Designing an antibody Fv against a SpoVG family protein

A surface that combines charged helical side chains with a glycine-rich loop poses a double chemical problem. The helix offers acids and bases whose burial costs hydration, while the loop offers little to grip beyond its backbone. The site considered here belongs to a SpoVG family protein from unclassified Candidatus Peregrinibacteria, and the sequence may represent only one domain.

Target: MTDFQISDVRIIPVHPNGGLVAFASCIINRKLYLSSIAIHKKLDGSGLRLTYPTKKGSGKDFTIFHPLEPSLSKTMEEAVFAEYQRLYD

Starting Fv: VH: EVQLQQSGAELVRAGSSVKMSCKASGYTSTNYVMNWVKQRPGQGLEWIGYIVSETGTTKYNEKFKGKTTLTVDKSSSTAYMQLRSLTSEDSAVYFCARRYWASSAEILKYWGQGTTLTVSS VL: DIQMTQTTSSLSASLGDRVTISCRASQDIEIDLNWYQQKPDGTVSLLIYYADRLHSGVPSRFSGSGSGTDYSLTISNLEQEDIATYFCQQGDTPPFTFGGGTKLEIK

The two are predicted to dock like this:
């Protein structure tokens, strides 16, 4: 069983806009750099969520990347939210 | 480390109301989501609802709408649950349980010791 | 509402045994599955979150697994202090429902 390791999480805050509060970048398995991961506050203030960068196509948006497995999605969230909290909470 | 201390046991008459408290202490953020959970004697756990400390926003299990009111006093780090129109079905242990506000899922990391409510006729 | 089912309501085992407690969700909960321990004195604490992640301070003899709708908690090398009732709970969609619990007793 191979787990993904998330490192080098960096948070770049932005002026809040419709729940967006920051962007994140990280390194997966010390080999893959990902950036432009958006951090949103939920409307009711009950937590955070991530969205992954998109590109507009004809008639719809396509993700540039996103996790395929819930485990990777949760691992990325856990790492990014922990760093966001350490810096801004 | 967060510790949650709940108010003491209550013995109340049917038809009345009760308000119980849950106070956080220790090293803690002022932003949190406080959940409340019911456990009838010899039975499982039932989610009542939560309140967001920062905004006061509540979300209730449909079963408990009309029965419960959740509030928070941010200055004292205390959350409250009021139950109204009490019946014998409300006799239970009530837990407060706190999730970290940054979480994307409802994970109840810290639990109070429970408050026992006994409703008499 | 998402129904959480623990088909085994009680379970007896010997010290040192390995036991597994099952939990099934009525729909995919994408590993938003948590396990809680309730001691005989009524104290409740988190053991496992996100299906298989050990909460801080929980002994490593506890482990979790599963995905989709089917999840399990495994306790290896049972100790006396493991006498408790174990509940699963989904944290995906409100109402955040619990399984009915599995009471573990030591023979």
């Amino acid at each position: 069983m191979t787990d993904f390791q998330i490192s080098d999480v960096r948070i770049i805050p932005v002026h809040p806009n419709g729940g967006l509060v920051a962007f994140a970048s990280c390194i997966i398995n010390r080999k893959l750099y990902l950036s432009s991961i958006a951090i949103h506050k939920k409307l009711d203030g009950s937590g955070l969520r991530l969205t992954y960068p998109t590109k507009k196509g004809s008639g719809k948006d396509f993700t540039i990347f996103h996790p395929l497995e819930p485990s990777l999605s949760k691992t990325m969230e856990e790492a990014v939210f922990a760093e966001y909290q350490r810096l801004y909470d | 480390e967060v510790q949650l201390q709940q108010s003491g046991a209550e013995l109340v008459r049917a038809g009345s109301s009760v308000k119980m408290s849950c106070k956080a202490s220790g090293y803690t953020s002022t932003n949190y989501v406080m959940n409340w959970v019911k456990q009838r004697p010899g039975q499982g756990l039932e989610w009542i609802g939560y309140i967001v400390s920062e905004t006061g926003t509540t979300k209730y299990n449909e079963k408990f709408k009309g029965k419960t009111t959740l509030t928070v006093d941010k200055s004292s780090s205390t959350a409250y649950m009021q139950l109204r129109s009490l019946t014998s079905e409300d006799s239970a242990v009530y837990f407060c349980a706190r999730r970290y506000w940054a979480s994307s899922a409802e994970i109840l990391k810290y639990w109070g010791q429970g408050t026992t409510l006994t409703v008499s006729s | 509402d998402i129904q959480m089912t623990q088909t085994t309501s009680s379970l007896s085992a010997s010290l040192g045994d390995r036991v597994t407690i099952s939990c099934r969700a009525s729909q995919d909960i994408e590993i938003d599955l948590n396990w809680y321990q309730q001691k005989p004195d009524g104290t409740v604490s988190l053991l496992i979150y996100y299906a298989d992640r050990l909460h801080s301070g929980v002994p490593s003899r506890f482990s979790g697994s599963g995905s989709g709708t089917d999840y399990s908690l495994t306790i290896s090398n049972l100790e006396q202090e493991d006498i408790a009732t174990y509940f699963c709970q989904q944290g995906d969609t409100p109402p955040f429902t619990f399984g009915g619990g599995t009471k573990l007793e030591i023979k």

All structures and changes in binding are computed, and none is measured experimentally. Antibody residues are marked HC (heavy chain) or LC (light chain), numbered sequentially along each chain; unmarked residues belong to the target. Initially, HC contacts the Asp44–Leu48 stretch, Glu77, Gln85 and Asp89, while LC lies along the helix from Pro70 to Glu78. Each mutant is built on and compared with the baseline, the best design so far, which changes only where stated.

(1) HC N31R, in CDR-H1, leaves predicted affinity essentially unchanged. The asparagine has no stable contact, and the arginine approaches the like-charged Lys41. New contacts from HC Trp101 to Gly45 and HC Ala102 to Gln85 may offset the repulsion.

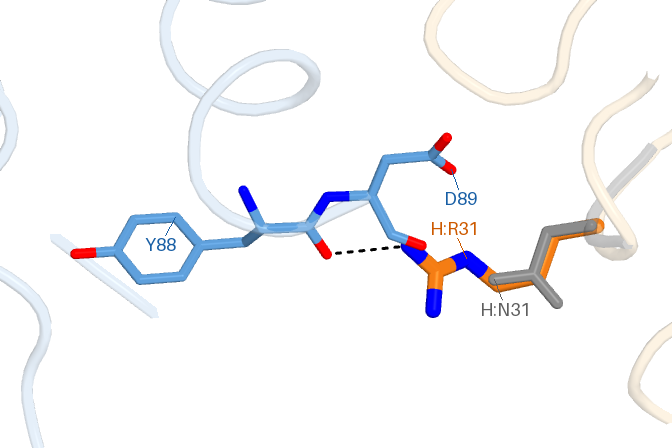
HC N31R beside Tyr88 and Asp89, with the old side chain gray, the new one orange and target residues blue. The close-ups each come from a single predicted structure, whose polar contacts are dashed; the text counts only contacts that most of the models share.

(2) HC S29H/T57R/R99L, spanning all three heavy-chain CDRs, has a strongly negative predicted effect. In the baseline, HC Ser29 hydrogen-bonds to Asp89, HC Thr57 packs against Asp44, and HC Arg99 bonds to the Ser46 backbone, which a leucine side chain cannot do. The mutant cannot be placed reliably, so the cause remains unresolved.

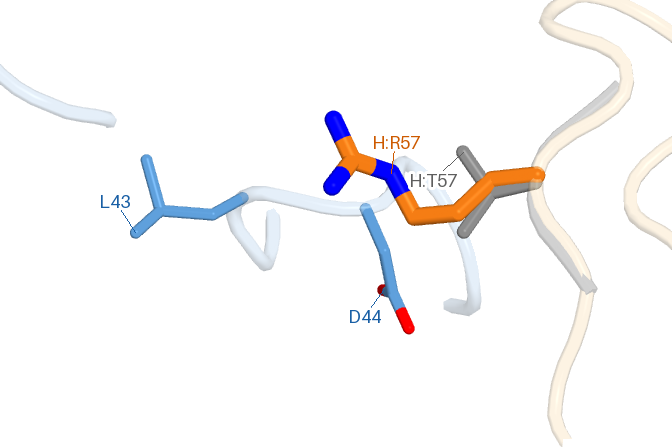
HC T57R near Leu43 and Asp44, with the mutant superposed on the baseline pose.

(3) For HC Y100T, in CDR-H3, the predicted effect is neutral. The tyrosine packs against Gln85 and hydrogen-bonds to it, whereas threonine scarcely reaches it. HC Ala102 takes up packing there, suggesting that the ring is dispensable.

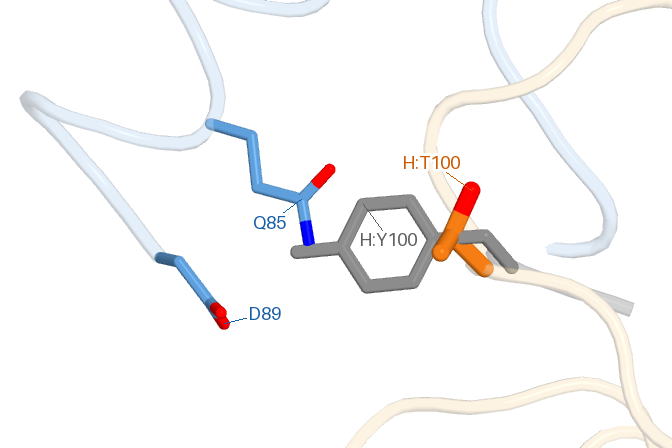
HC Y100T beside Gln85 and Asp89.

(4) With HC N31G/V52F/S103T, predicted affinity decreases sharply. HC positions 31 and 103 make little contact before or after. In CDR-H2, HC Val52 rests on Gly45 and Ser46, but phenylalanine retains only Gly45. HC Val33 also loses Ser46, and HC Thr55 its bond to the Asp44 backbone. The ring may crowd this loop, although it is not tested alone.

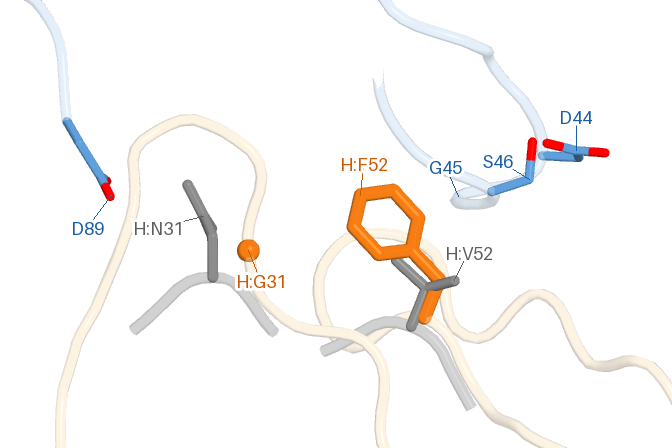
HC V52F and N31G with Asp44, Gly45, Ser46 and Asp89.

(5) Combining HC A102V with LC E30F/Y50N gives a strongly negative predicted effect. In CDR-H3, HC Ala102 packs on Leu48, whereas valine only grazes Glu77, Glu78 and Phe81. The new LC side chains still meet Pro70 and Lys74, but LC Arg53 loses its bond to the Ser71 backbone and HC Arg99 nears the like-charged Lys42. These shifts suggest a disturbed fit, attributable to no single substitution.

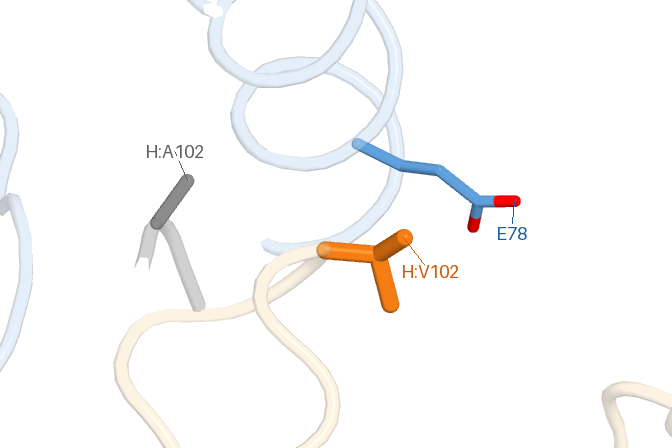
HC A102V near Glu78, with the baseline superposed on the mutant pose.

(6) LC R53Y, in CDR-L2, decreases predicted affinity sharply. Arginine forms a salt bridge with Glu78 and hydrogen bonds to Thr75 and the Ser71 backbone. Tyrosine keeps only the Thr75 bond, and HC Arg99 again approaches Lys42. A neutral ring apparently cannot replace a cation with several hydrogen-bond donors.

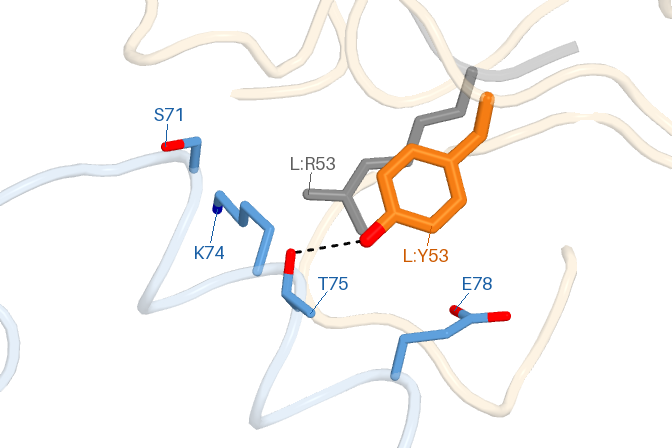
LC R53Y among Ser71, Lys74, Thr75 and Glu78.

(7) The predicted effect of LC R53S is negative. Serine keeps none of the arginine's contacts, and LC Glu30 leaves Pro70. This supports a role for the long, charged side chain, although the contacts do not explain why serine costs less than tyrosine.

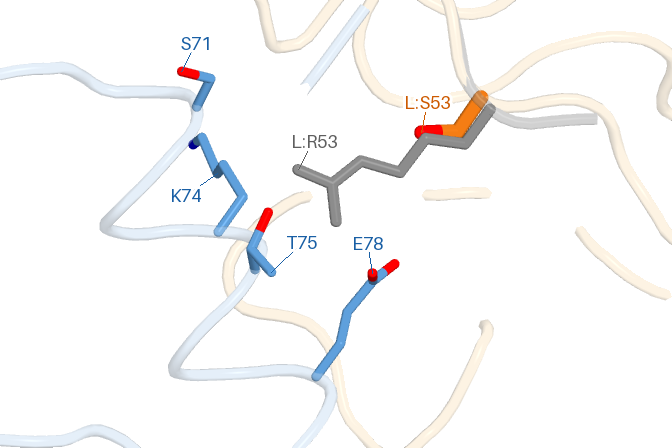
LC R53S among Ser71, Lys74, Thr75 and Glu78.

(8) HC A105S, in CDR-H3, increases predicted affinity and becomes the baseline. Neither side chain contacts the target consistently. However, HC Ser103 gains a backbone-to-backbone hydrogen bond with Leu48, and HC Tyr50 packs on Ser46. The benefit is probably indirect, perhaps through the conformation of CDR-H3.

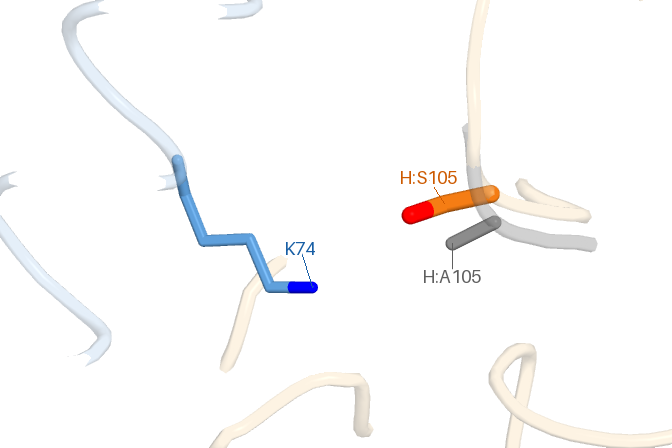
HC A105S near Lys74.

(9) Predicted affinity decreases steeply with HC V33M/Y100I and LC E30K. HC Met33 still packs on Ser46 and LC Lys30 on Pro70, but HC Ile100 hardly reaches Gln85, and HC Tyr50 loses a hydrogen bond to Asp44. Since threonine is tolerated at HC position 100, the longer methionine or the charge reversal may matter more than the missing ring.

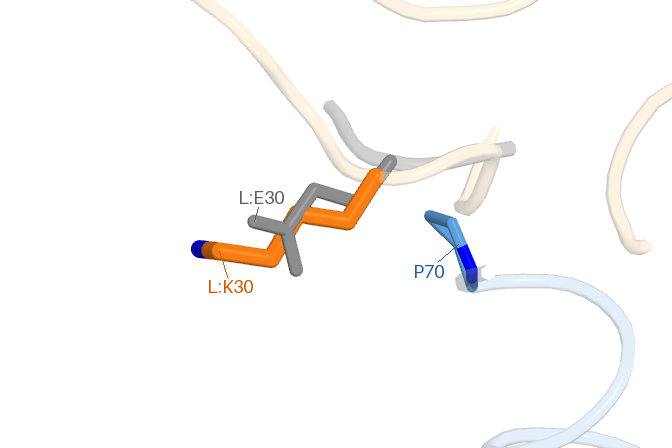
LC E30K beside Pro70.

(10) LC Y50D, in CDR-L2, has a negative predicted effect. Tyrosine lies across Lys74 and Glu78; aspartate gains a salt bridge to Lys74 but gives up the Glu78 packing. HC Tyr50 also loses contacts with Asp44 and Ser46. One ion pair seems poor compensation for the ring, particularly with Glu77 and Glu78 close enough to repel an acid.

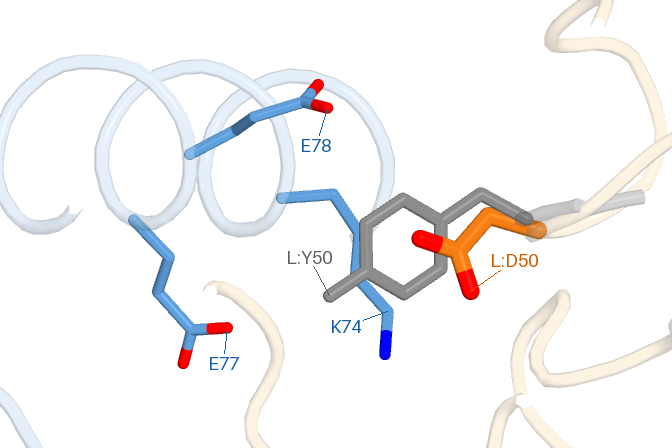
LC Y50D beside Lys74, Glu77 and Glu78.

(11) For HC N31D/Y50R/W101T, predicted affinity decreases. In the baseline, HC Trp101 of CDR-H3 packs against Lys41, Gly47, Leu48 and Tyr84; threonine instead hydrogen-bonds to Gln85. Arginine forfeits the bonds of HC Tyr50 to Asp44 and Ser46, HC Asp31 makes no stable contact, and the backbone bond to Leu48 disappears. Losing either aromatic residue could account for the decline.

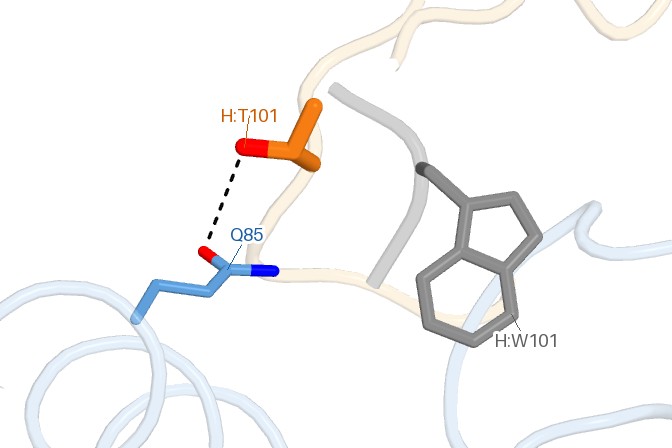
HC W101T near Gln85, with the baseline superposed on the mutant pose.

(12) HC T57N/Y100N with LC D32V has a positive predicted effect, and all three are carried forward. In CDR-H2, HC Asn57 adds a bond to the Asp44 backbone while preserving the packing there, and HC Asn100 exchanges packing on Gln85 for a hydrogen bond. In CDR-L1, valine abandons the salt bridge to Lys74, which now bonds to HC Ser104. LC Glu30 and LC Tyr49 lose their contacts with Pro70 and Glu78. The amides plausibly suit these polar partners, but individual contributions are not separable.

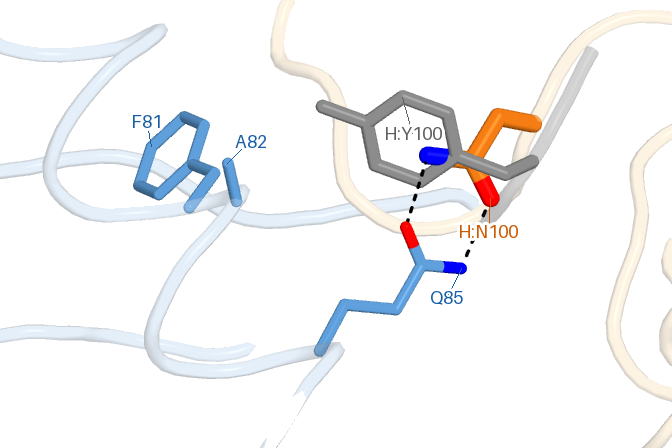
HC Y100N beside Phe81, Ala82 and Gln85.

(13) Predicted affinity increases with HC N31Y/S103T and LC Y49H, which together form the new baseline. HC Asn31 only brushes Asp89, whereas tyrosine packs on Lys41 and bonds to the Gly45 backbone. HC Thr103 preserves the backbone bond with Leu48, and the framework residue LC His49 restores a hydrogen bond to Glu78. These gains appear collectively to outweigh the lost contacts of HC Ser29 with Asp89 and HC Trp101 with Gly47.

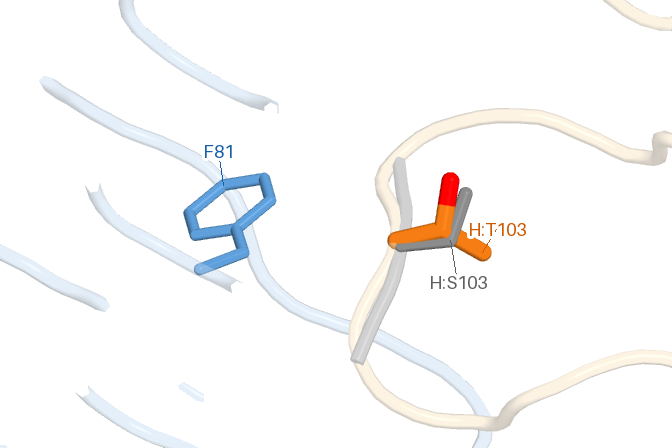
HC S103T beside Phe81.

(14) HC N57R makes no appreciable difference to predicted affinity. Arginine still packs on Asp44 but loses the backbone hydrogen bond and forms no salt bridge. That bond therefore seems dispensable, and arginine here is unlikely by itself to explain mutant 2.

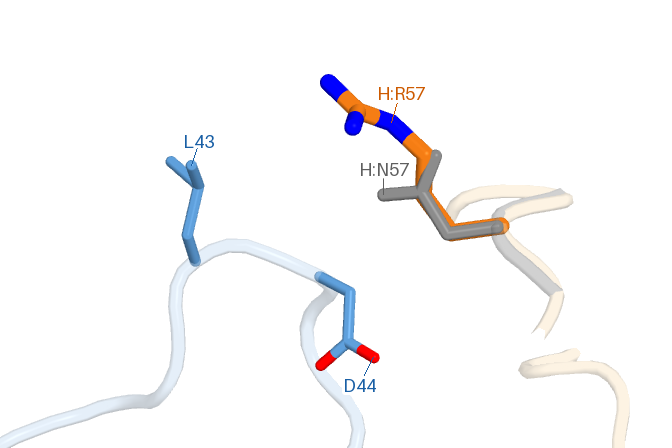
HC N57R beside Leu43 and Asp44.

(15) The predicted effect of LC I31L/Y50D/R53A is strongly negative. In the baseline, LC Ile31 of CDR-L1 packs on Pro70, Ser71 and Lys74, alongside the helix contacts of LC Tyr50 and LC Arg53. No dependable binding arrangement emerges for the mutant, consistent with the costs of replacing the latter two individually. The leucine's contribution is unknown.

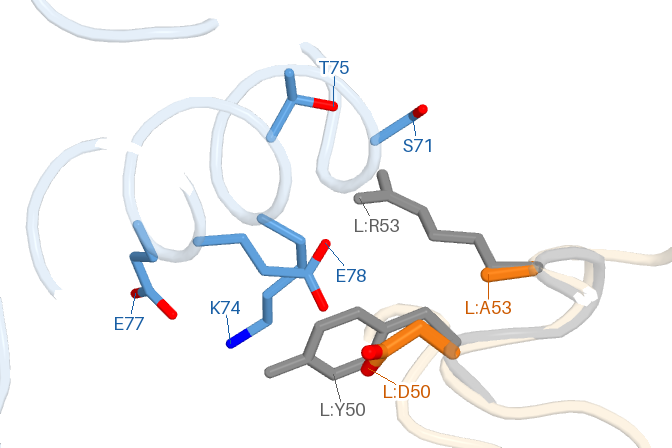
LC R53A and Y50D near Ser71, Lys74, Thr75, Glu77 and Glu78, with the mutant superposed on the baseline pose.

(16) LC Y50E decreases predicted affinity sharply. It removes the ring covering Lys74 and Glu78, and the modelled complex is too uncertain to assign new contacts. As with aspartate, lost packing and nearby acids offer a plausible explanation.

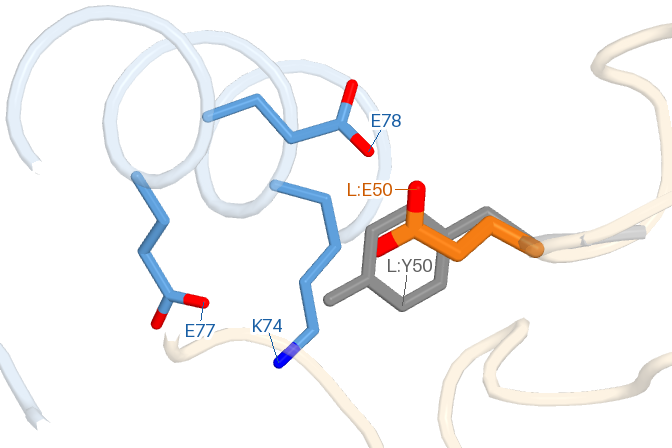
LC Y50E near Lys74, Glu77 and Glu78, with the mutant superposed on the baseline pose.

(17) HC S29Y/Y31F with LC H49Q has a negative predicted effect. HC Tyr29 gains packing on Gln85, Arg86 and Asp89, and LC Gln49 keeps the Glu78 bond. HC Phe31, lacking the hydroxyl, leaves Lys41 and Gly45 for Gln85 and Asp89. Meanwhile, HC Thr55 and HC Asn57 lose contacts with Asp44, and HC Asn100 its bond to Gln85. The new CDR-H1 contacts may come at the expense of the hold on the target loop.

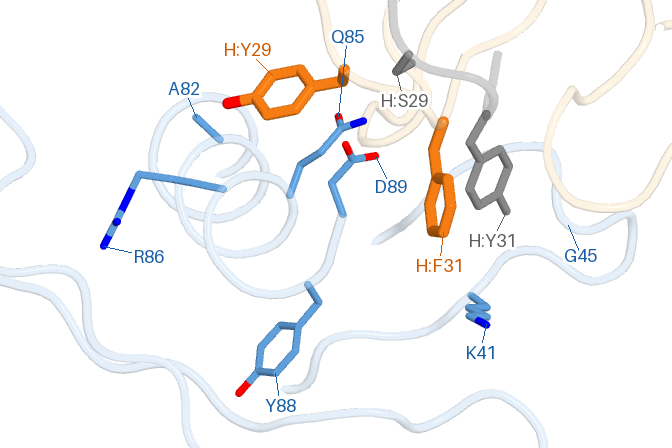
HC Y31F and S29Y with Lys41, Gly45, Ala82, Gln85, Arg86, Tyr88 and Asp89.

The best design overall is mutant 13, which carries HC N31Y/T57N/Y100N/S103T/A105S and LC D32V/Y49H. Its interface is modelled with confidence, and its predicted affinity is far above that of the starting Fv.

Final Fv: VH: EVQLQQSGAELVRAGSSVKMSCKASGYTSTYYVMNWVKQRPGQGLEWIGYIVSETGNTKYNEKFKGKTTLTVDKSSSTAYMQLRSLTSEDSAVYFCARRNWATSSEILKYWGQGTTLTVSS VL: DIQMTQTTSSLSASLGDRVTISCRASQDIEIVLNWYQQKPDGTVSLLIHYADRLHSGVPSRFSGSGSGTDYSLTISNLEQEDIATYFCQQGDTPPFTFGGGTKLEIK

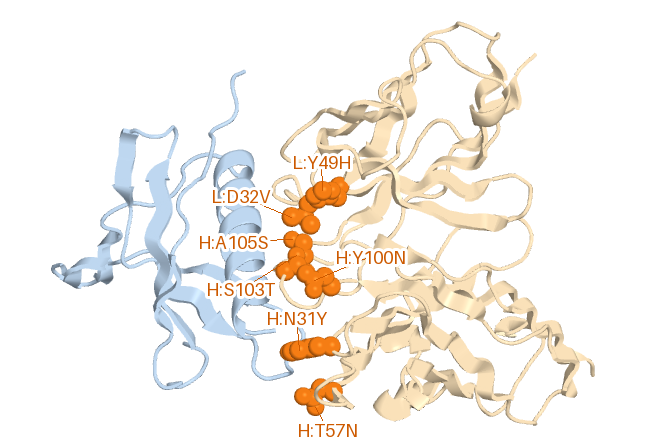
The final complex, with the target pale blue, the binder pale orange and the side chains that differ from the start as orange spheres.

The predictions favor a binder that holds both the helix and the loop. On the helix, the clearest preferences are arginine at LC 53, bridging Ser71, Thr75 and Glu78, and tyrosine at LC 50, covering Lys74 and Glu78. On the loop and its flanking strands, the evidence comes mostly from combined substitutions. It favors aromatic residues at HC 31, 50 and 101, compact side chains at HC 33, 52 and 102, and hydrogen bonds to the exposed backbone, supported by serine at HC 105. HC 57 and HC 100 accept several polar side chains. The predictions disfavor acids at LC 50, removal of the LC 53 arginine and, more tentatively, added bulk against Gly45 and Ser46 or new contacts that draw the binder away from Asp44.